# Tuning an antibody Fv against an Lrp/AsnC regulator

The target is an Lrp/AsnC family transcriptional regulator from Paracoccaceae.

Target sequence: MTAVFVQFRCTPGKTYEVADAIYDREVVSELFSTSGEYDLIAKIYIPDGQDVGHYLSKALFDIPGIVRTLTTMTFKAF

Starting Fv, with each chain numbered sequentially: VH: QVQLVQSGAEVKKPGASVKVSCKASGYINDNRYMNWVRQAPGQGLEWMGDISLYDGDTQYDKKFQGRVTMTRDTSISTAYMELSRLRSDDTAVYYCARSFYGFYSGWSISVWGQGTTVTVSS VL: DIQMTQSPSFLSASVGDRVTITCRASQGIDRYVAWYQQKPEKAPKRLIYAASTLTSGVPSRFSGSGSGTEFTLTISSLQPEDFATYYCQQADTRPTTFGQGTKLEIK

The predicted pose of the binder on its target:
Amino acid sequence: MTAVFVQFRCTPGKTYEVADAIYDREVVSELFSTSGEYDLIAKIYIPDGQDVGHYLSKALFDIPGIVRTLTTMTFKAF
Amino acid sequence: QVQLVQSGAEVKKPGASVKVSCKASGYINDNRYMNWVRQAPGQGLEWMGDISLYDGDTQYDKKFQGRVTMTRDTSISTAYMELSRLRSDDTAVYYCARSFYGFYSGWSISVWGQGTTVTVSS
Amino acid sequence: DIQMTQSPSFLSASVGDRVTITCRASQGIDRYVAWYQQKPEKAPKRLIYAASTLTSGVPSRFSGSGSGTEFTLTISSLQPEDFATYYCQQADTRPTTFGQGTKLEIK
Repeated sequence: MTAVFVQFRCTPGKTYEVADAIYDREVVSELFSTSGEYDLIAKIYIPDGQDVGHYLSKALFDIPGIVRTLTTMTFKAF
Repeated sequence: QVQLVQSGAEVKKPGASVKVSCKASGYINDNRYMNWVRQAPGQGLEWMGDISLYDGDTQYDKKFQGRVTMTRDTSISTAYMELSRLRSDDTAVYYCARSFYGFYSGWSISVWGQGTTVTVSS
Repeated sequence: DIQMTQSPSFLSASVGDRVTITCRASQGIDRYVAWYQQKPEKAPKRLIYAASTLTSGVPSRFSGSGSGTEFTLTISSLQPEDFATYYCQQADTRPTTFGQGTKLEIK
């Protein structure tokens, strides 16, 4: 499994609803609320052999209240 | 996706104990609670208690306090419920179920095990 | 502990009917109600959480409403696969509690 980080910008007033919906999908190892341009950041493990963009879109991006996302790929864990 | 697989059916005599296991498969996040809910034949759902998979903290319904013990082993992604001093009215299907506290959703339960039938008869 | 009083206990209806099931909490619990469907010999399945939010994959004919102490589950056009037992759950505090259930039979 490969770890990626996904940041979510949420519809104003919907951050907790979106967070609970994301957490409910049981694909997130950690989920935090954040300040700045995004409202949430998630650490997500992608199963080996999966296309990252397709996997995330299928698992999470249909959740109502997600305005935009930023996916950060990782290379090496220390 | 997380799936919960429980141990097989059990037949016990009054006065015995039973220990039901619930193994999580797939990606596992230990920032959850494992709930135990039972259902006697023809009856409704009865919450027995829960355990934090993170730190092992437990809360039991008063009805089961003193007879139930809930534990977990994070190394094998497995939770356990042990019920002692069994009597015939403990005959039920026992479910494990995962929950988390959400500021929007509260303690609702999204993932259930398949259930374990425990029959208590002489 | 917060008690959930569910009504009716039993309901018979025809395919296409609109069905409403009610839960009353013994104290205010804001929106923190979930609704479950259980078919014979199966684990419960969550339909609704936070009083009105549909679980992913649940048909839109299911809806929930209410806040505080009074909550409803509505099936707008009953289908043959909807005959089951339905439970509400108090999800505000631990220990969490369930209503007694409503058995829905298709006439």

However plausible they look, all structures and binding effects here are computed, not measured.

## Light-chain T53I

Problem: Is the Fv predicted to bind better with T53I?

Solution: No, far worse, so the starting design remains the incumbent, our best so far. Light-chain T53 in CDR-H3's partner chain only grazes target E17, yet isoleucine leaves no reliable pose. So faint a contact does not explain the loss.

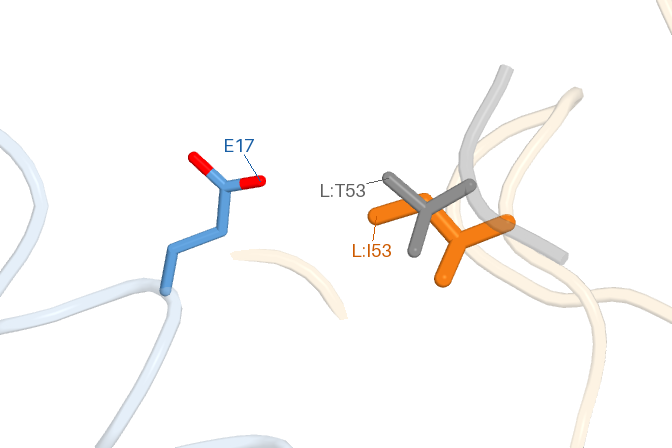
Light-chain T53I near target E17, with the old side chain gray, the new one orange and target residues blue. Dashes in these pictures mark polar contacts in a single prediction; some don't hold up in repeat predictions, and the text doesn't count them.

## Heavy-chain R32D

Problem: Should we expect R32D to hold the target more firmly than the incumbent does?

Solution: No, far less firmly. In CDR-H1, R32 packs against and hydrogen-bonds to target Y23 and forms a salt bridge with target E26. The variant cannot be placed with confidence, plausibly because aspartate turns that attraction into repulsion.

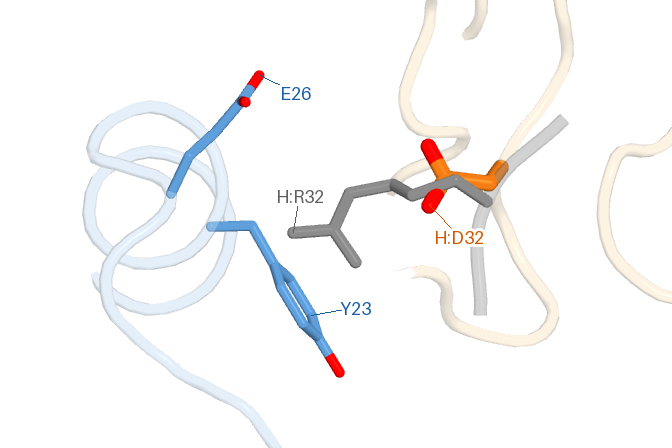
Heavy-chain R32D with target Y23 and E26.

## Heavy-chain Y27P/F100D

Problem: Is Y27P/F100D worth synthesizing for tighter binding?

Solution: No, predicted binding is far worse. CDR-H1 Y27 rests on target V28, S29 and Y45, while CDR-H3 F100 covers target D20, Y23 and D24. Without both rings, no dependable pose emerges. An aspartate facing two acids looks unfavorable, though neither mutation is tested alone.

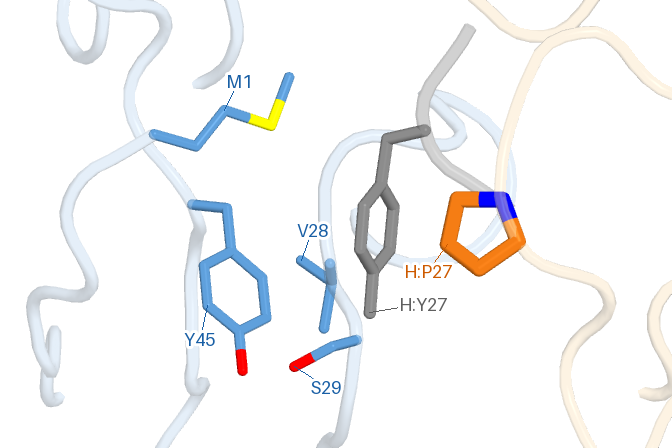
Heavy-chain Y27P, overlaid on the earlier pose, with target V28, S29 and Y45.

## Heavy-chain V111K

Problem: Does V111K improve modelled binding?

Solution: No, it worsens it. Either residue at this CDR-H3 position only brushes target E26, so lysine earns no salt bridge. Heavy-chain S110 switches its hydrogen bond from target D24 to E26, and heavy-chain N31 and R32 each lose one to target Y23, which may explain the decline.

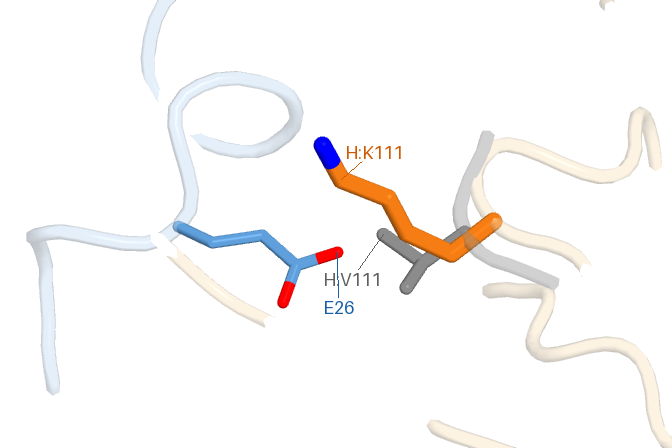
Heavy-chain V111K beside target E26.

## Heavy-chain R32W/F100Y

Problem: Is the predicted grip firmer with R32W/F100Y?

Solution: No, far weaker, with no trustworthy pose. Tryptophan cannot reproduce heavy-chain R32's salt bridge to target E26, and tyrosine adds a hydroxyl where heavy-chain F100 meets target D20, Y23 and D24. Either could be responsible.

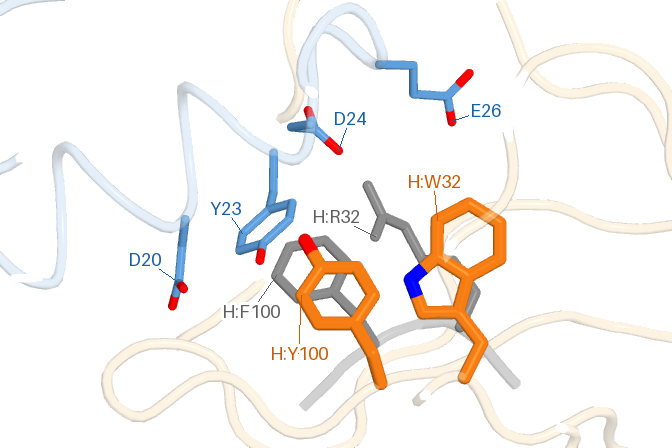
Heavy-chain R32W/F100Y with target D20, Y23, D24 and E26.

## Heavy-chain F103N/Y104N

Problem: If tighter binding is the goal, is F103N/Y104N worth making?

Solution: No, it is expected to bind far worse. Both CDR-H3 rings lie against target Y16, and heavy-chain Y104 also contacts target E17 and, through its backbone, D20. The variant has no convincing pose, perhaps because small, polar asparagines cannot replace that packing surface.

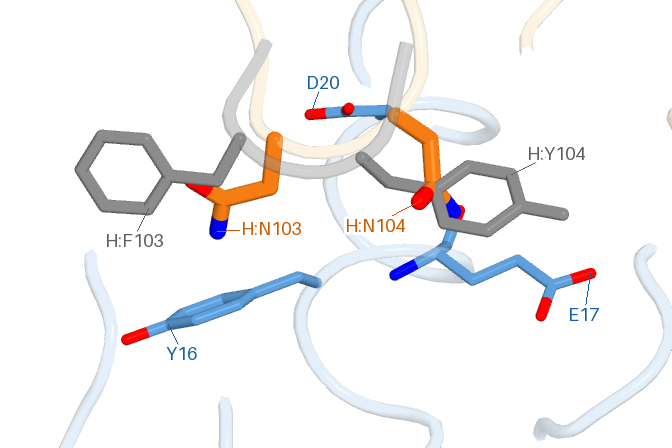
Heavy-chain F103N/Y104N, overlaid on the earlier pose, with target Y16, E17 and D20.

## Heavy-chain R32K/S105M

Problem: Is the Fv predicted to bind better with R32K/S105M?

Solution: Yes, better, and this becomes the incumbent. Heavy-chain K32 keeps the salt bridge to target E26 and adds packing there, although it and heavy-chain N31 each give up a hydrogen bond to target Y23.

In CDR-H3, M105 loses serine's side-chain hydrogen bond to target D20 but keeps the backbone bond and extends its packing to target D24. The added packing may outweigh the lost bonds.

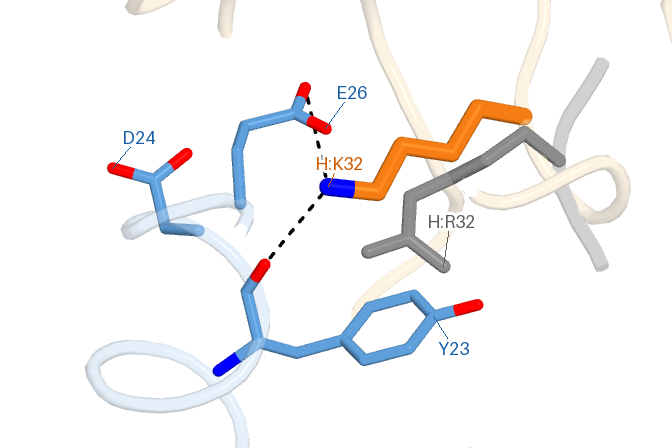
Heavy-chain R32K with target Y23, D24 and E26.

## Heavy-chain G102N/F103P

Problem: Should we expect a firmer hold from G102N/F103P?

Solution: No, a far weaker one, and the pose is uncertain. In the incumbent, heavy-chain G102 skims target D20, while heavy-chain F103 packs against target Y16 and bonds to D20 through its backbone. The loop may need glycine's flexibility, but the pair cannot establish that.

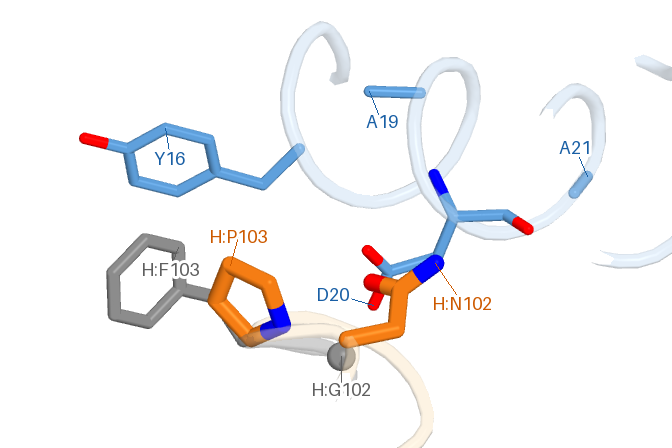
Heavy-chain G102N/F103P, overlaid on the earlier pose, with target Y16 and D20.

## Heavy-chain Y104N

Problem: Does Y104N alone merit synthesis as a tighter binder?

Solution: No, computed binding is far worse. Asparagine keeps the backbone hydrogen bond to target D20 but loses the ring's packing against target E17 and D20. Heavy-chain N29 and K32 also lose hydrogen bonds, suggesting that the ring helps seat the wider interface.

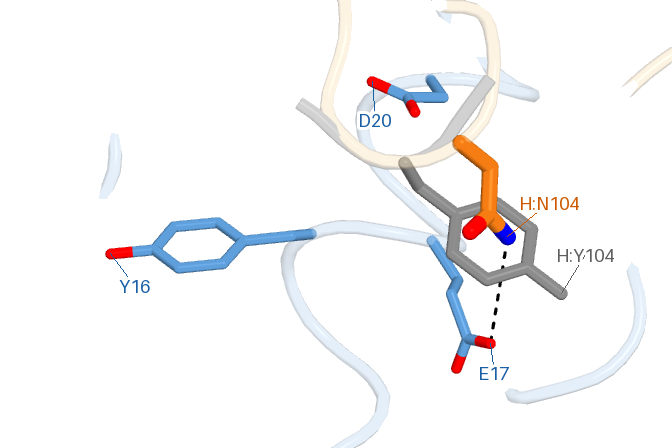
Heavy-chain Y104N with target Y16, E17 and D20.

## Heavy-chain G102K/Y104R

Problem: Does G102K/Y104R improve predicted binding?

Solution: No, it is far worse, with no reliable pose. Positive charges might seem suited to target E17 and D20, but they replace a glycine close to D20 and a ring packed against both acids. Shape probably matters more than charge here.

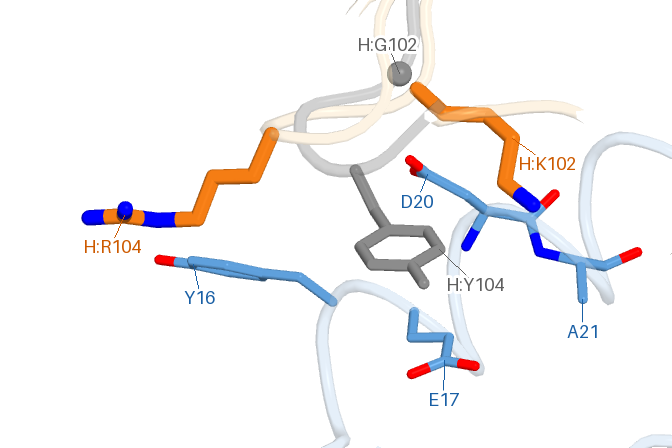
Heavy-chain G102K/Y104R, overlaid on the earlier pose, with target Y16, E17 and D20.

## Heavy-chain M105H

Problem: Is M105H modelled to hold the target more firmly?

Solution: No, far less firmly. Heavy-chain M105 lies along target D20 and D24, whereas the histidine variant cannot be docked with confidence. A rigid ring may not fit where flexible methionine or small serine does.

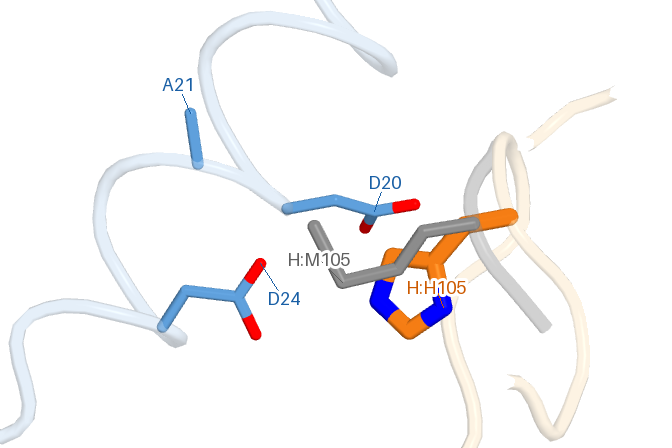
Heavy-chain M105H with target D20, A21 and D24.

## Heavy-chain I28T

Problem: Is I28T worth synthesizing for tighter binding?

Solution: Yes, likely: predicted binding improves, making this the incumbent. Neither residue at this CDR-H1 position steadily touches the target. However, heavy-chain Y27 gains packing against target V27 and a hydrogen bond to target S29's backbone, and heavy-chain N31 regains its backbone bond to target Y23. Threonine may help by repositioning the loop.

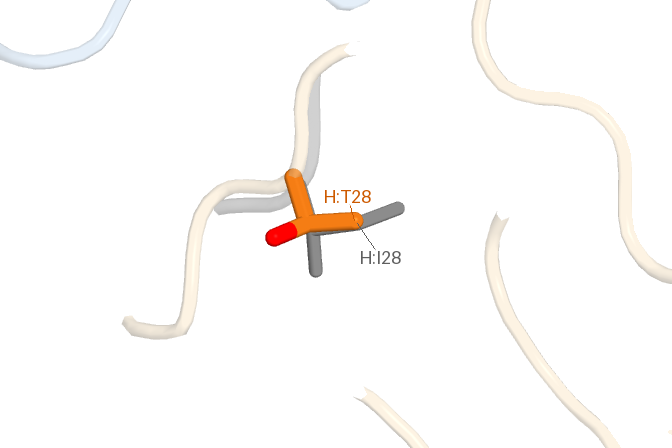
Heavy-chain I28T, with no target residue near enough to draw.

## Heavy-chain Y33F and light-chain S56A

Problem: Is the Fv predicted to bind better with Y33F/S56A?

Solution: No, about the same, so neither is kept. Heavy-chain position 33 makes no lasting contact either way. In CDR-L2, alanine loses serine's hydrogen bond to target D62 and only grazes target R25 and D62, so that bond seems dispensable.

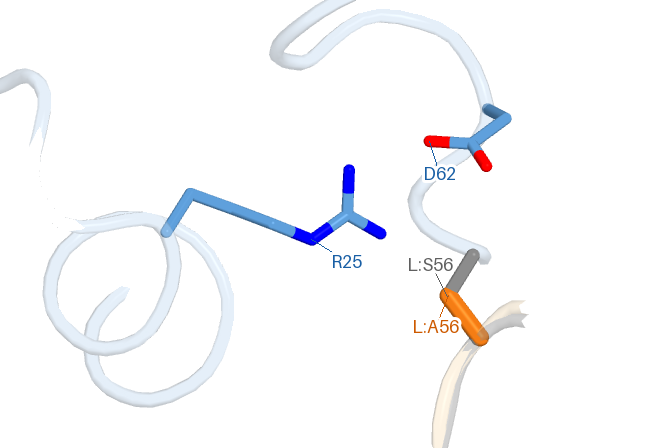
Light-chain S56A with target R25 and D62.

## Heavy-chain N31H/Y104H

Problem: Should we expect N31H/Y104H to grip more firmly than the incumbent?

Solution: No, far less firmly. Heavy-chain H31 loses asparagine's backbone hydrogen bond to target Y23, while heavy-chain H104 retains tyrosine's contacts with target E17 and D20. The lost bond is a suspect, but histidine may also pack less well than tyrosine.

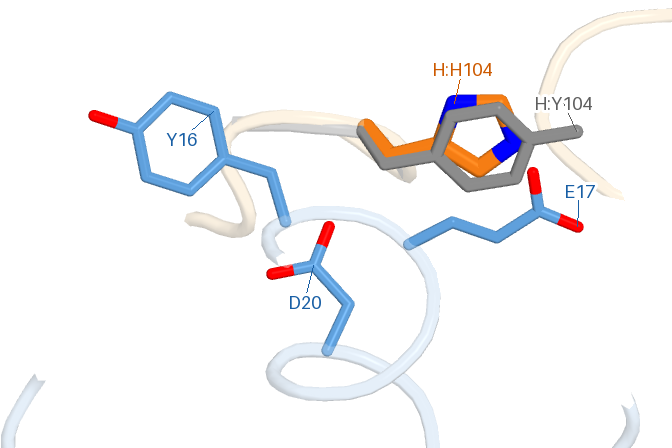
Heavy-chain Y104H with target Y16, E17 and D20.

## Heavy-chain G102R

Problem: If tighter binding is the goal, is G102R worth making?

Solution: No, modelled binding is far worse. Glycine hardly contacts target D20, yet arginine leaves no credible pose. Every variant replacing this glycine has fared badly, suggesting that CDR-H3 needs its small size or backbone freedom.

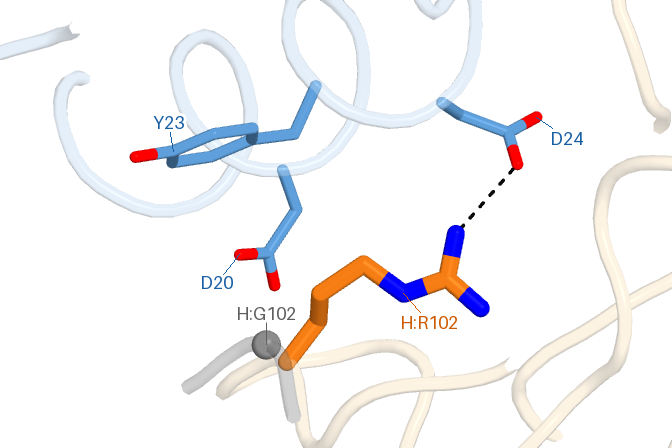
Heavy-chain G102R with target D20, Y23 and D24.

## Heavy-chain N29S/M105S

Problem: Does N29S/M105S improve computed binding?

Solution: No, it is far worse. Heavy-chain S29 still contacts target Y23 but loses asparagine's hydrogen bonds to the backbone of target V28 and S29. Heavy-chain S105 recovers a hydrogen bond to target D20 but gives up packing against target D24. Lost reach at either position could matter.

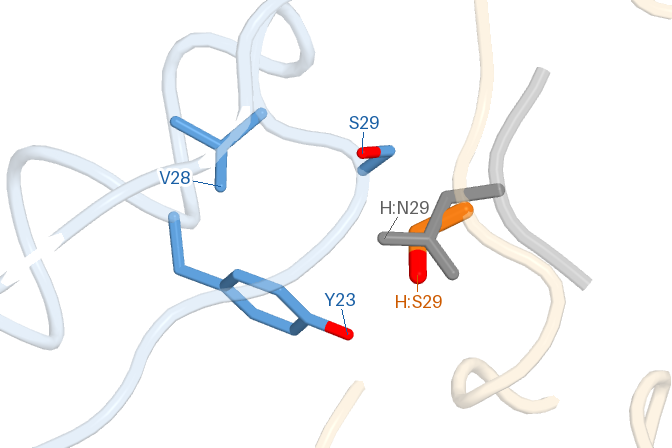
Heavy-chain N29S with target Y23, V28 and S29.

## Heavy-chain Y27V/F103V

Problem: Is the predicted hold firmer with Y27V/F103V?

Solution: Yes, firmer, and both mutations join the incumbent. Heavy-chain V103 preserves phenylalanine's packing against target Y16 and its backbone bond to target D20. Heavy-chain V27 loses all of tyrosine's steady contacts, and heavy-chain N29 loses its bond to target S29.

Meanwhile, heavy-chain T28 now packs against target V27 and hydrogen-bonds to the backbone of target E26 and V28. Removing a bulky neighbor may let threonine approach, though neither mutation can be credited alone.

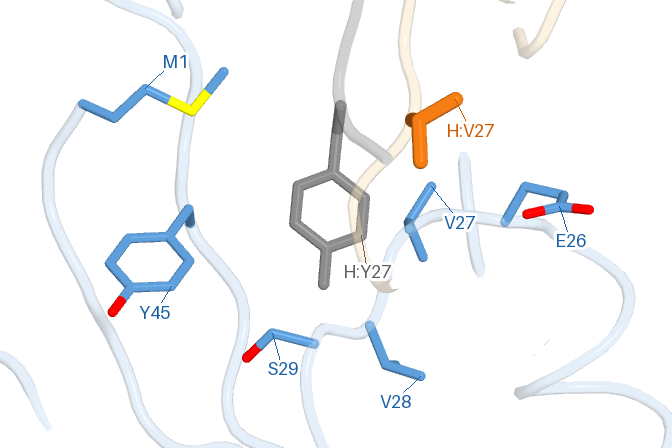
Heavy-chain Y27V with target E26, V27, V28, S29 and Y45.

## Heavy-chain K32R/V103P

Problem: Does K32R/V103P merit synthesis as a tighter binder?

Solution: Probably not; predicted binding looks unchanged, so the incumbent stays. Heavy-chain R32 keeps the salt bridge to target E26 and adds a hydrogen bond to target Y23's backbone. Heavy-chain P103 packs against target Y16 and D20 but, lacking an amide hydrogen, loses the backbone bond to D20. The gains and losses may cancel.

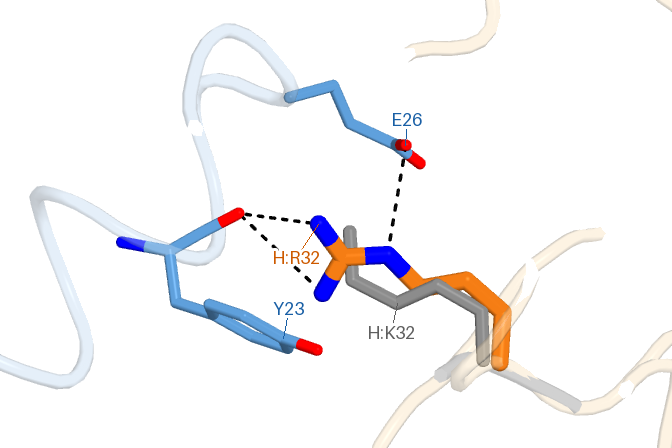
Heavy-chain K32R with target Y23 and E26.

## What this target wants

The best design carries heavy-chain Y27V/I28T/R32K/F103V/S105M. It is predicted to bind far better than the start, with a confidently modelled interface.

Final sequence: VH: QVQLVQSGAEVKKPGASVKVSCKASGVTNDNKYMNWVRQAPGQGLEWMGDISLYDGDTQYDKKFQGRVTMTRDTSISTAYMELSRLRSDDTAVYYCARSFYGVYMGWSISVWGQGTTVTVSS VL: DIQMTQSPSFLSASVGDRVTITCRASQGIDRYVAWYQQKPEKAPKRLIYAASTLTSGVPSRFSGSGSGTEFTLTISSLQPEDFATYYCQQADTRPTTFGQGTKLEIK

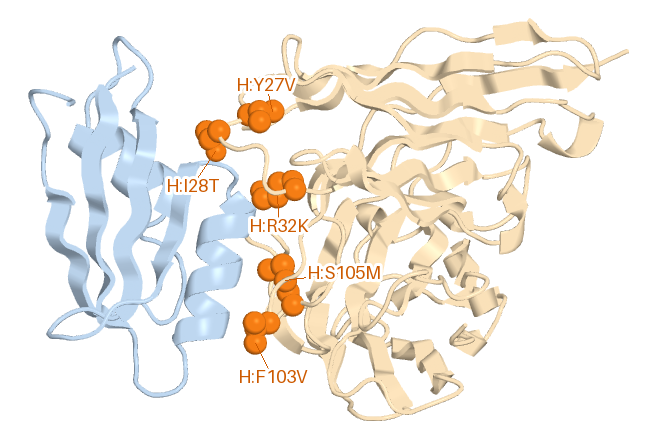
The final complex, with the target pale blue, the Fv pale orange and the mutated side chains as orange spheres.

The predictions favor precisely placed positive charges: heavy-chain R98 and lysine or arginine at heavy-chain 32 against target E26, and light-chain R46 against target D24. In CDR-H1, they favor small hydrogen-bonding residues, with T28, N29 and N31 engaging target Y23 and the backbone of the following loop.

Along the target helix from Y16 to D24, they favor CDR-H3 packing through aromatic F100 and Y104 and flexible M105, together with backbone hydrogen bonds to target D20. Heavy-chain positions 27 and 103 need no ring, as valines serve there together.

They disfavor an acid at heavy-chain 32, replacing heavy-chain G102, asparagine at heavy-chain 104, histidine at heavy-chain 105, and adding positive charge merely because a target acid lies nearby.